The starting design is a nanobody directed at a TIGR02647 family protein from Methylophaga sp. Its structures and all changes in binding are model predictions, untested by experiment.

Target sequence: MQQQKIDQIEVLLQFDPSNTLQGIKIHHSTARDGLVEAAQQLFNNGLITQPDGGYLTDLGHETAEHLHTAIQLMSPAN

Starting nanobody: QVQLVESGGGLVQAGGSLRLSCTASGRTDDLFLTAWFRQAPGKEREFLATVDLDDGSTYYMDSVKGRFTISRDKGKNTVYLQMDSLKPEDTAVYYCTALRDDDTGPDYWGQGTQVTVSS

Here is the predicted structure of the unmutated complex.
């Protein structure tokens, strides 16, 4: 898996699946450069509302739910 | 820390227009973005549109794109939602929200303003 895709997944997992009304911000001053670029890529692909965070779009929401489910299923004895 | 007050709701005929206002007070100097949500009777709150308070960039959900326009008045700490070509399914309580630049804590929410679109 390419590092750019891993970074995009990391950004999407920052959104809380139990609170769909909450936004986030990726801070250029504290986030590593890979996450800053990943947020912009997610915005360009229509998964989040702002280049540096904001809210999940409908597509972003669906994607994040699939990622959370996949991670849960890979967890031992959950 | 931040209070949001919506205004401009009311009763309007289908095809009509309304302009909602969201005025922020308190510690508003580091707000990141303002957004509009709505909640129709018996439905969950849904995100509609957002505006970045630094660069003015906007995003709209497909359900309102082309009909609703979000804008801001930076000098008055006010964000507007211009709603055109209103339909009965736009009937809802409309909420504005704000997210601060310096954290991912809970969004601030207004009390809501009722919009009713009659056929």
């Amino acid at each position: 898996m390419q590092q750019q895709k891993i970074d995009q997944i990391e950004v999407l997992l920052q959104f809380d699946p139990s609170n769909t009304l909450q936004g986030i911000k990726i801070h250029h001053s504290t986030a590593r450069d890979g996450l800053v670029e990943a947020a912009q890529q997610l915005f360009n692909n229509g998964l989040i509302t702002q280049p540096d965070g904001g809210y999940l779009t409908d597509l972003g929401h669906e994607t994040a739910e699939h990622l959370h489910t996949a991670i849960q299923l890979m967890s031992p004895a959950n | 820390q931040v209070q949001l007050v919506e205004s401009g709701g009311g009763l309007v005929q289908a095809g009509g227009s309304l302009r909602l206002s969201c005025t922020a007070s308190g510690r508003t100097d580091d707000l990141f973005l303002t957004a509009w949500f709505r909640q129709a009777p018996g439905k969950e709150r849904e995100f509609l549109a957002t505006v970045d308070l630094d660069d003015g960039s906007t995003y709209y959900m497909d359900s309102v794109k082309g009909r609703f326009t979000i804008s801001r008045d930076k000098g008055k700490n006010t964000v507007y939602l211009q709603m055109d070509s209103l339909k009965p399914e736009d009937t809802a309580v409309y909420y504005c929200t704000a997210l601060r630049d310096d954290d991912t804590g809970p969004d601030y929410w207004g009390q809501g303003t009722q919009v009713t679109v009659s056929s």

Residues are numbered sequentially along each chain, without an antibody numbering scheme. The nanobody sits mainly against target loops. Its Leu33, Ala35, Phe37 and Phe47 surround target Tyr55, which also hydrogen-bonds to binder Thr97 and Asp107. Framework Phe37, Arg45 and Trp109 cover target Leu21. Binder Asp101 forms a salt bridge with target Lys25, while binder Asp52 lies near the target's own Asp52.

## Step 1: position 107

The CDR3 substitution D107G leaves predicted affinity about the same. Glycine gives up the hydrogen bond to target Tyr55 and makes no lasting contact, suggesting that the aspartate contributes little on balance. The starting design is retained.

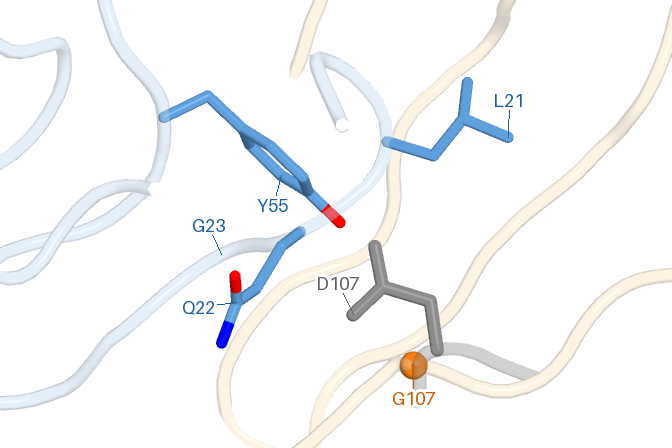
D107G near target Leu21, Gln22, Gly23 and Tyr55, with the old side chain gray, the new one orange and target residues blue. Each close-up shows one of several predicted models, with close polar atoms joined by dashes; the text goes by what most predictions agree on, which may be fewer bonds.

## Step 2: positions 52 and 107

With D52R in CDR2 and D107Q in CDR3, the nanobody is predicted to bind more tightly. Arg52 replaces a like-charge pairing with a salt bridge to target Asp52 and rests against target Gln50, although it lies near the positive Lys25. Gln107 keeps the hydrogen bond to target Tyr55 and adds bonds to Gln22 and the backbone of Leu21 and Gly23, which its amide can serve as a donor. Either substitution could explain the gain, and both are carried forward.

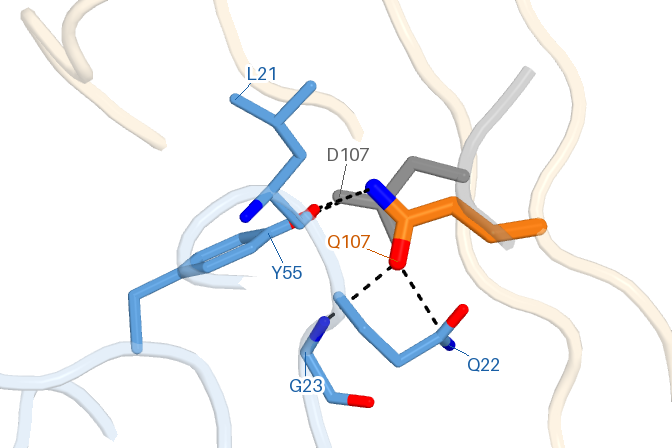
D107Q beside target Leu21, Gln22, Gly23 and Tyr55.

## Step 3: position 57

The modelled interaction gets stronger with S57L in CDR2. Serine only grazes target Gln50, whereas leucine lies against Phe43, Gln50 and Pro51 and forms a backbone hydrogen bond with Gln50. The larger nonpolar side chain probably suits the phenylalanine and proline rings. Leu57 is kept.

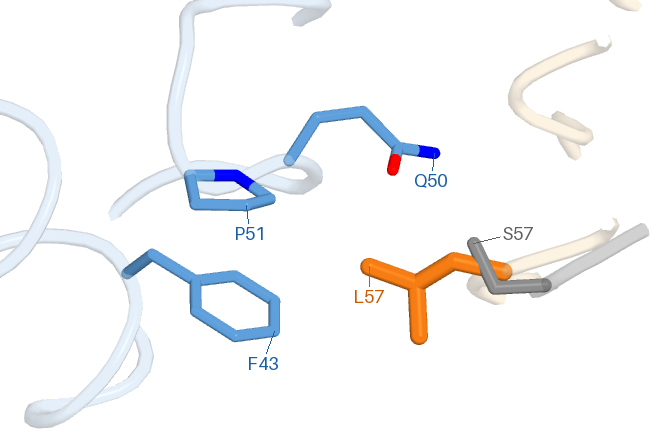
S57L with target Phe43, Gln50 and Pro51.

## Step 4: positions 57 and 97

Combining L57D in CDR2 with T97Y in CDR3 ranks far lower than the best design so far. The model cannot place this variant reliably, so its contacts are unknown. A charge beside target Phe43 and Pro51, or a bulky ring near target Tyr55, could be responsible. Neither is kept.

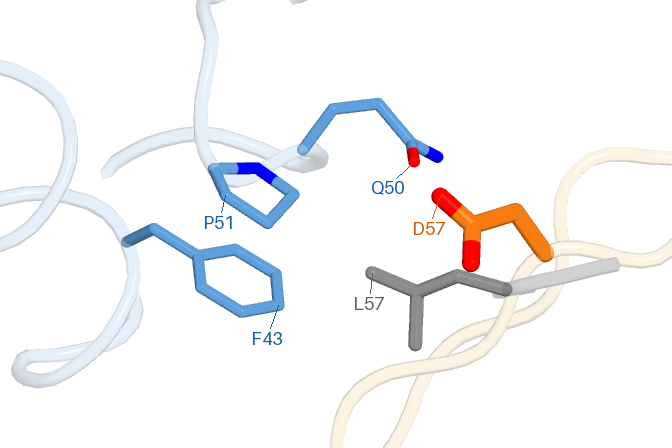
L57D with target Phe43, Gln50 and Pro51.

## Step 5: positions 32 and 59

Predicted affinity increases with F32Y in CDR1 and Y59W in CDR2. Tyr32 stays against target Lys25 and Asp52, and its added hydroxyl allows hydrogen bonds to the side chain and backbone of that aspartate. Trp59 retains target Thr49 and Thr57 and extends its larger ring to Phe43. Both are plausible contributors, and both are adopted.

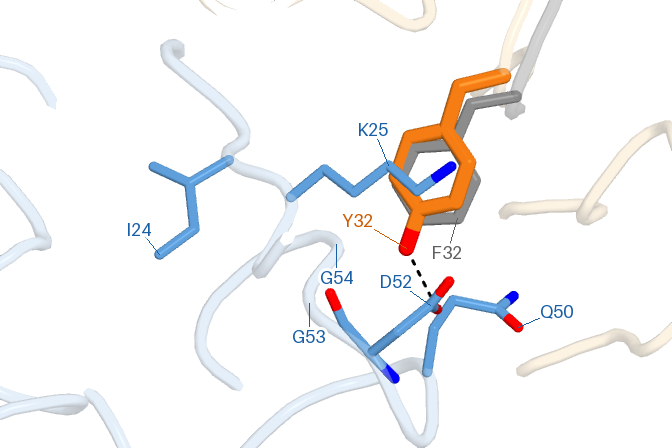
F32Y near target Lys25, Asp52 and Gly53.

## Step 6: position 32

Y32W ranks about level with the best design so far. Tryptophan still hydrogen-bonds to target Asp52 and adds contact with Ile24 and Gly53, but the bond to the target backbone disappears, and binder Leu99 loses target Ile24. These changes may cancel. Tyr32 stays.

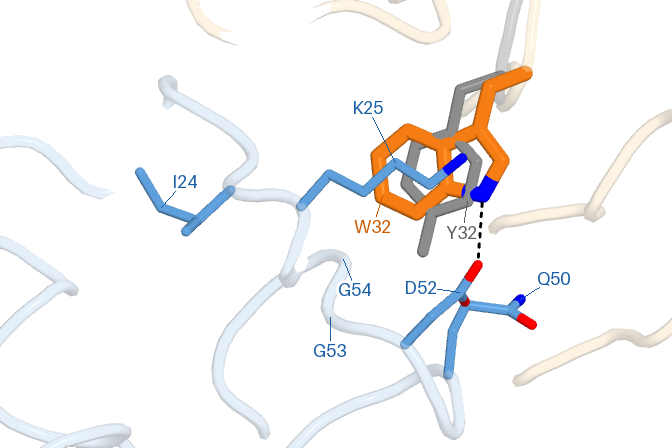
Y32W near target Ile24, Lys25, Asp52 and Gly53.

## Step 7: positions 32 and 101

Together, Y32L in CDR1 and D101V in CDR3 are predicted to destabilize the complex severely. No dependable binding arrangement emerges. These aliphatic side chains cannot reproduce the hydrogen bonds to target Asp52 or the salt bridge to target Lys25, which may explain the drop. Both are discarded.

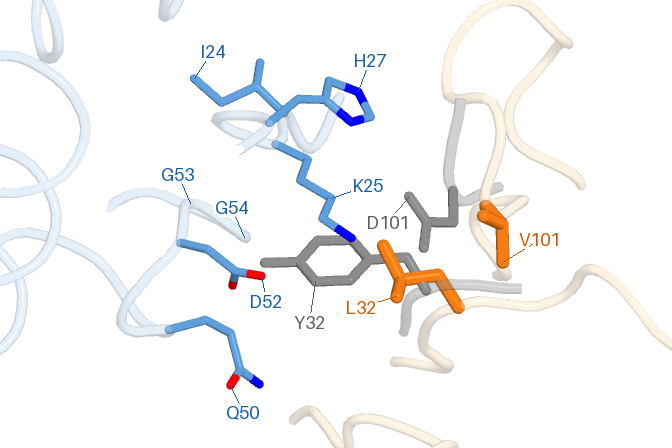
Y32L and D101V with target Lys25, His27 and Asp52.

## Step 8: position 52

R52L alone is predicted to bind much more weakly. Leucine still touches target Gln50 but loses Pro51 and the salt bridge to target Asp52. Binder Tyr32 and Leu57 also each lose a hydrogen bond involving backbone, so the arginine appears to support its neighbours as well as supply charge. Arg52 stays.

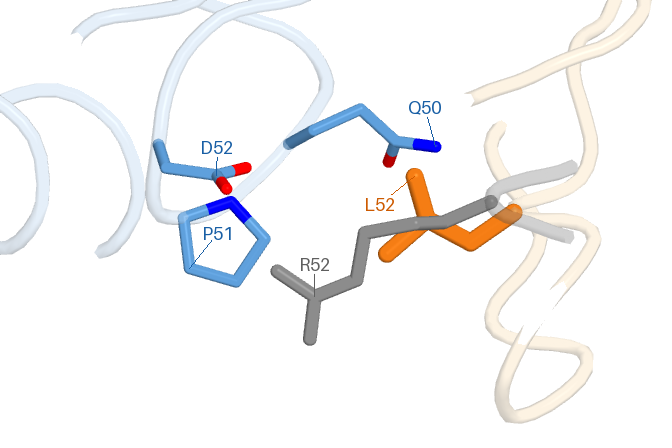
R52L with target Gln50, Pro51 and Asp52.

## Step 9: positions 51 and 107

The modelled interaction gets much weaker with V51L in CDR2 and Q107F in CDR3. Residue 51 goes from marginal contact with target Gln50 to none that persists. Phe107 lies against target Leu21, Gln22, Gly23 and Tyr55 but cannot make glutamine's hydrogen bonds. Since glycine is tolerated here in step 1, bulk against this polar loop or a disturbance from Leu51 may matter more than the missing bonds. Neither is retained.

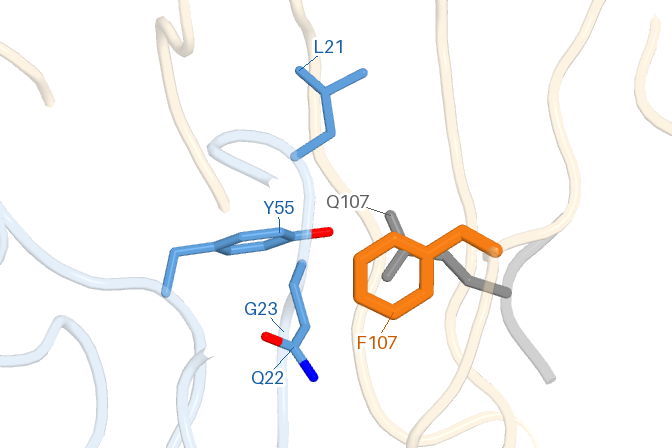
Q107F beside target Leu21, Gln22, Gly23 and Tyr55.

## Step 10: positions 32 and 99

Y32W in CDR1 paired with L99I in CDR3 is predicted to stabilize the complex. Trp32 makes the same contacts as in step 6, while Ile99 keeps target Gly23 and gives up Ile24, which the tryptophan now covers. Because Y32W alone is neutral, the gain seems to require Ile99, perhaps through a better fit alongside the tryptophan, though the contacts do not establish this. Both are carried forward.

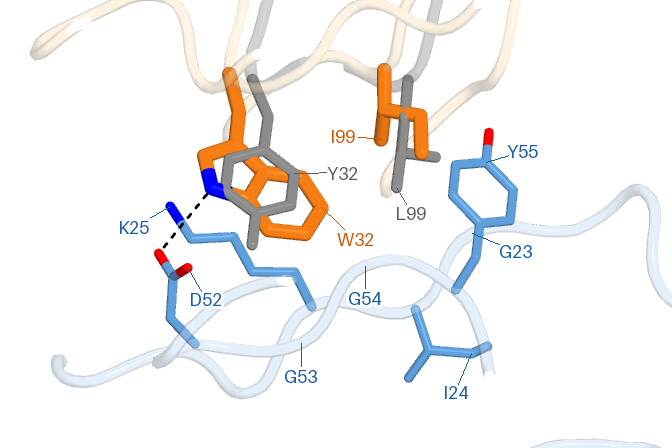
Y32W and L99I with target Gly23, Ile24, Lys25 and Asp52.

## Step 11: positions 50 and 57

The CDR2 pair T50F and L57W ranks far lower, and its placement on the target is uncertain. Binder Thr50 only skims target Thr49, Gln50 and Tyr55, while Leu57 already fits against Phe43 and Pro51. Two large rings may overcrowd this region. Both are dropped.

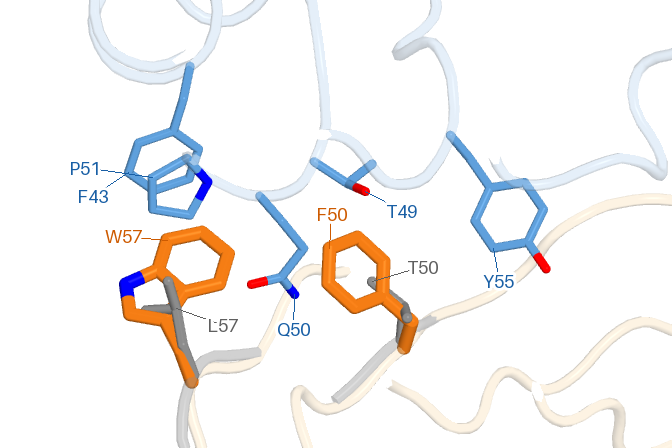
L57W and T50F, laid onto the earlier design's pose, near target Phe43, Thr49, Gln50, Pro51 and Tyr55.

## Step 12: positions 52 and 102

Predicted affinity decreases with R52L in CDR2 and D102N in CDR3. Leu52 again forfeits target Asp52 and Pro51, and binder Trp32 and Leu57 lose their hydrogen bonds. Asn102 only brushes target His27, where aspartate had a backbone hydrogen bond. Step 8 suggests that losing arginine could suffice, leaving the asparagine's effect unresolved. Neither is adopted.

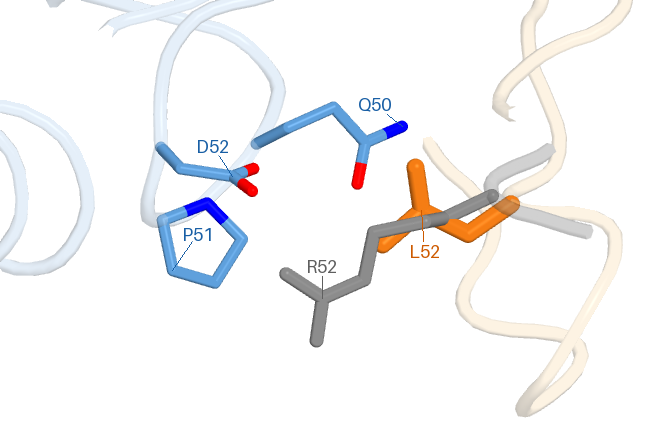
R52L with target Gln50, Pro51 and Asp52.

## Step 13: positions 57 and 101

With L57F in CDR2 and D101S in CDR3, the design is predicted to bind much more weakly. Phe57 touches the same target residues as leucine but lacks the backbone hydrogen bond to Gln50. The short, neutral Ser101 cannot form the salt bridge to target Lys25. Either loss could be costly, and both substitutions are discarded.

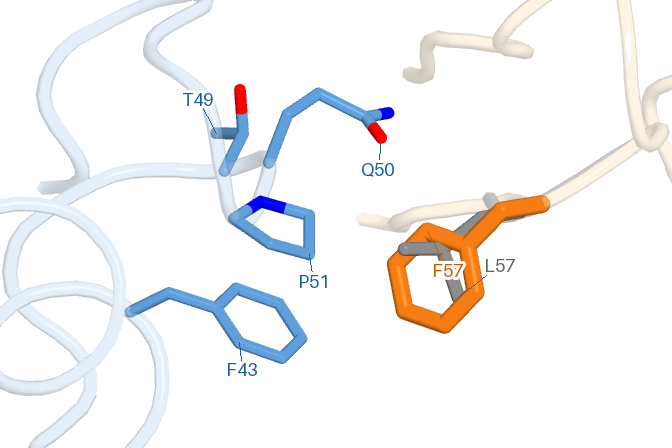
L57F near target Phe43, Gln50 and Pro51.

## Step 14: positions 50 and 57

T50I and L57P, both in CDR2, leave the modelled interaction essentially unchanged. Ile50 makes fuller contact with target Gln50 and Tyr55, while binder Leu33 loses both. Pro57 preserves contact with target Phe43 and Pro51 and the backbone hydrogen bond to Gln50, apparently covering much of leucine's role. The best design so far stands.

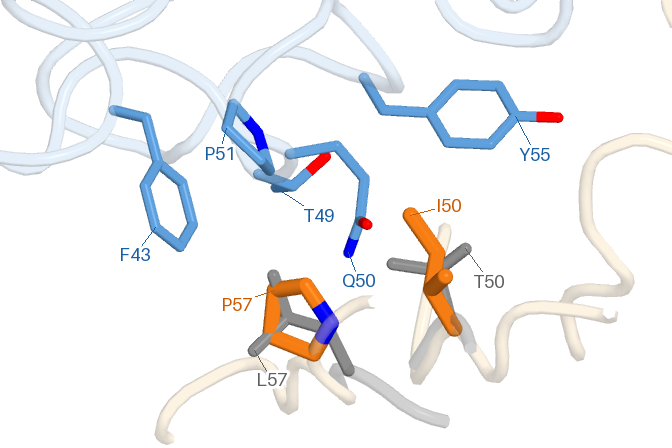
L57P and T50I with target Phe43, Gln50, Pro51 and Tyr55.

## Step 15: positions 52 and 57

R52I with L57V, both in CDR2, is predicted to destabilize the complex greatly. Ile52 retains only target Gln50, and the shorter Val57 no longer holds contact with the target. Binder Trp32 also loses its hydrogen bond to target Asp52. Losing both charge pairing and nonpolar coverage probably explains the result, and neither substitution is kept.

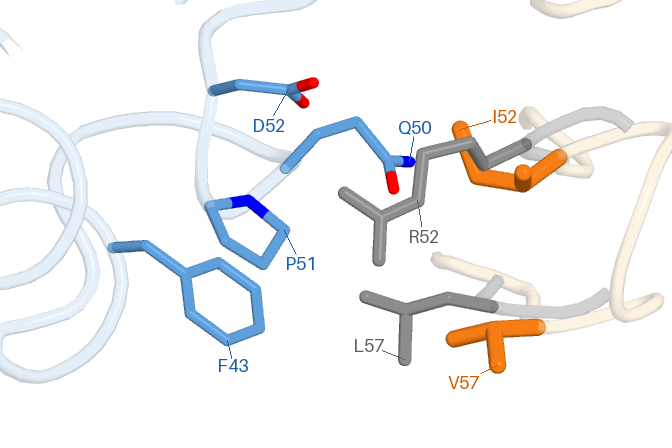
R52I and L57V with target Phe43, Gln50, Pro51 and Asp52.

## Step 16: positions 33 and 52

Predicted affinity decreases sharply with L33F in CDR1 and R52K in CDR2. Phe33 keeps target Tyr55 but loses Gln50. Lys52 preserves the salt bridge to target Asp52, yet lacks arginine's contacts with Gln50 and Pro51, and binder Leu57 loses its hydrogen bond. Positive charge may be insufficient without arginine's broad guanidinium group, although Phe33 could also be responsible. Both are dropped.

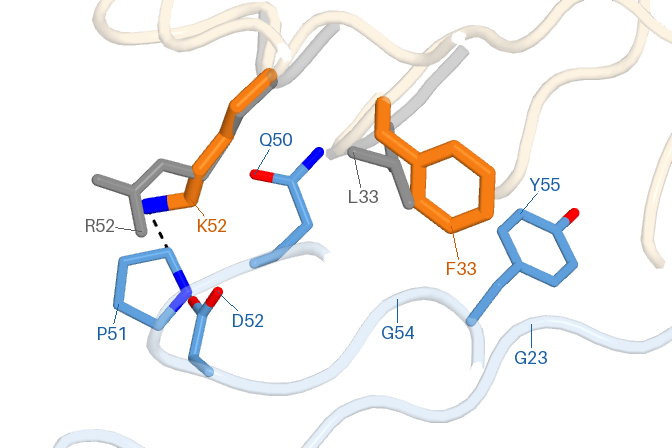
L33F and R52K with target Gln50, Pro51, Asp52 and Tyr55.

## Step 17: position 97

T97I in CDR3 ranks lower than the best design so far. Isoleucine presses against target Tyr55, which threonine only grazes, so the contacts do not explain the decline. Thr97 is retained.

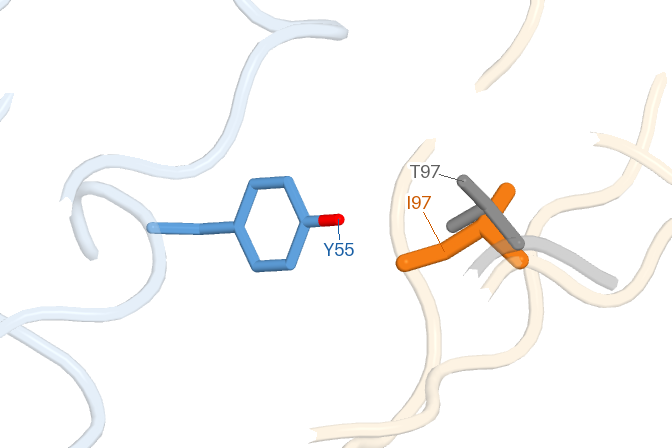
T97I beside target Tyr55.

## Final design and target preferences

The best design overall comes from step 10 and is predicted to bind far more tightly than the start, with a confidently modelled interface. It carries F32W, D52R, S57L, Y59W, L99I and D107Q.

Final nanobody: QVQLVESGGGLVQAGGSLRLSCTASGRTDDLWLTAWFRQAPGKEREFLATVRLDDGLTWYMDSVKGRFTISRDKGKNTVYLQMDSLKPEDTAVYYCTAIRDDDTGPQYWGQGTQVTVSS

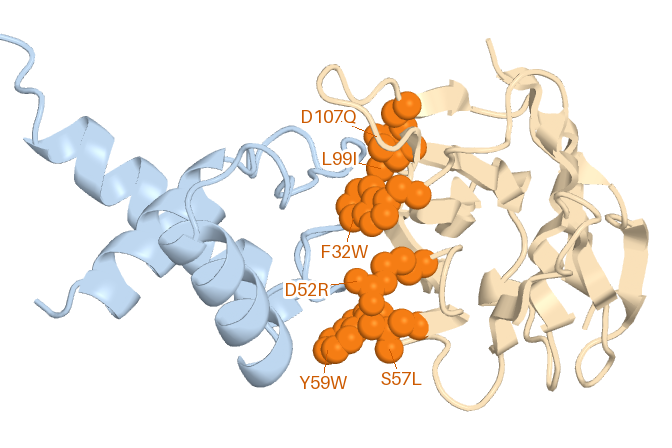
The final complex, with the target pale blue, the binder pale orange and side chains that differ from the start shown as orange spheres.

The predictions favor a binder that surrounds the target's Gln50–Asp52 stretch. Arginine at binder position 52 pairs with target Asp52, and a hydrogen-bonding aromatic at 32 meets the same residue, preferably tryptophan accompanied by Ile99. Leucine at 57 covers target Phe43 and Pro51, with Trp59 alongside. Binder Asp101 complements target Lys25, and Gln107 bonds to the Leu21–Gly23 backbone, although the evidence for these two and for Trp59 comes from paired substitutions. The original nonpolar residues around target Leu21 and Tyr55 remain in place.

The predictions disfavor replacing Arg52 with an aliphatic residue or enlarging Thr97. Combinations that remove the charge at 101, put aspartate or valine at 57, or introduce aromatic rings at 33, 50, 57 or 107 also fare poorly. Added contact alone does not ensure higher predicted affinity, and the favored designs preserve their charge pairs and key hydrogen bonds as they gain it.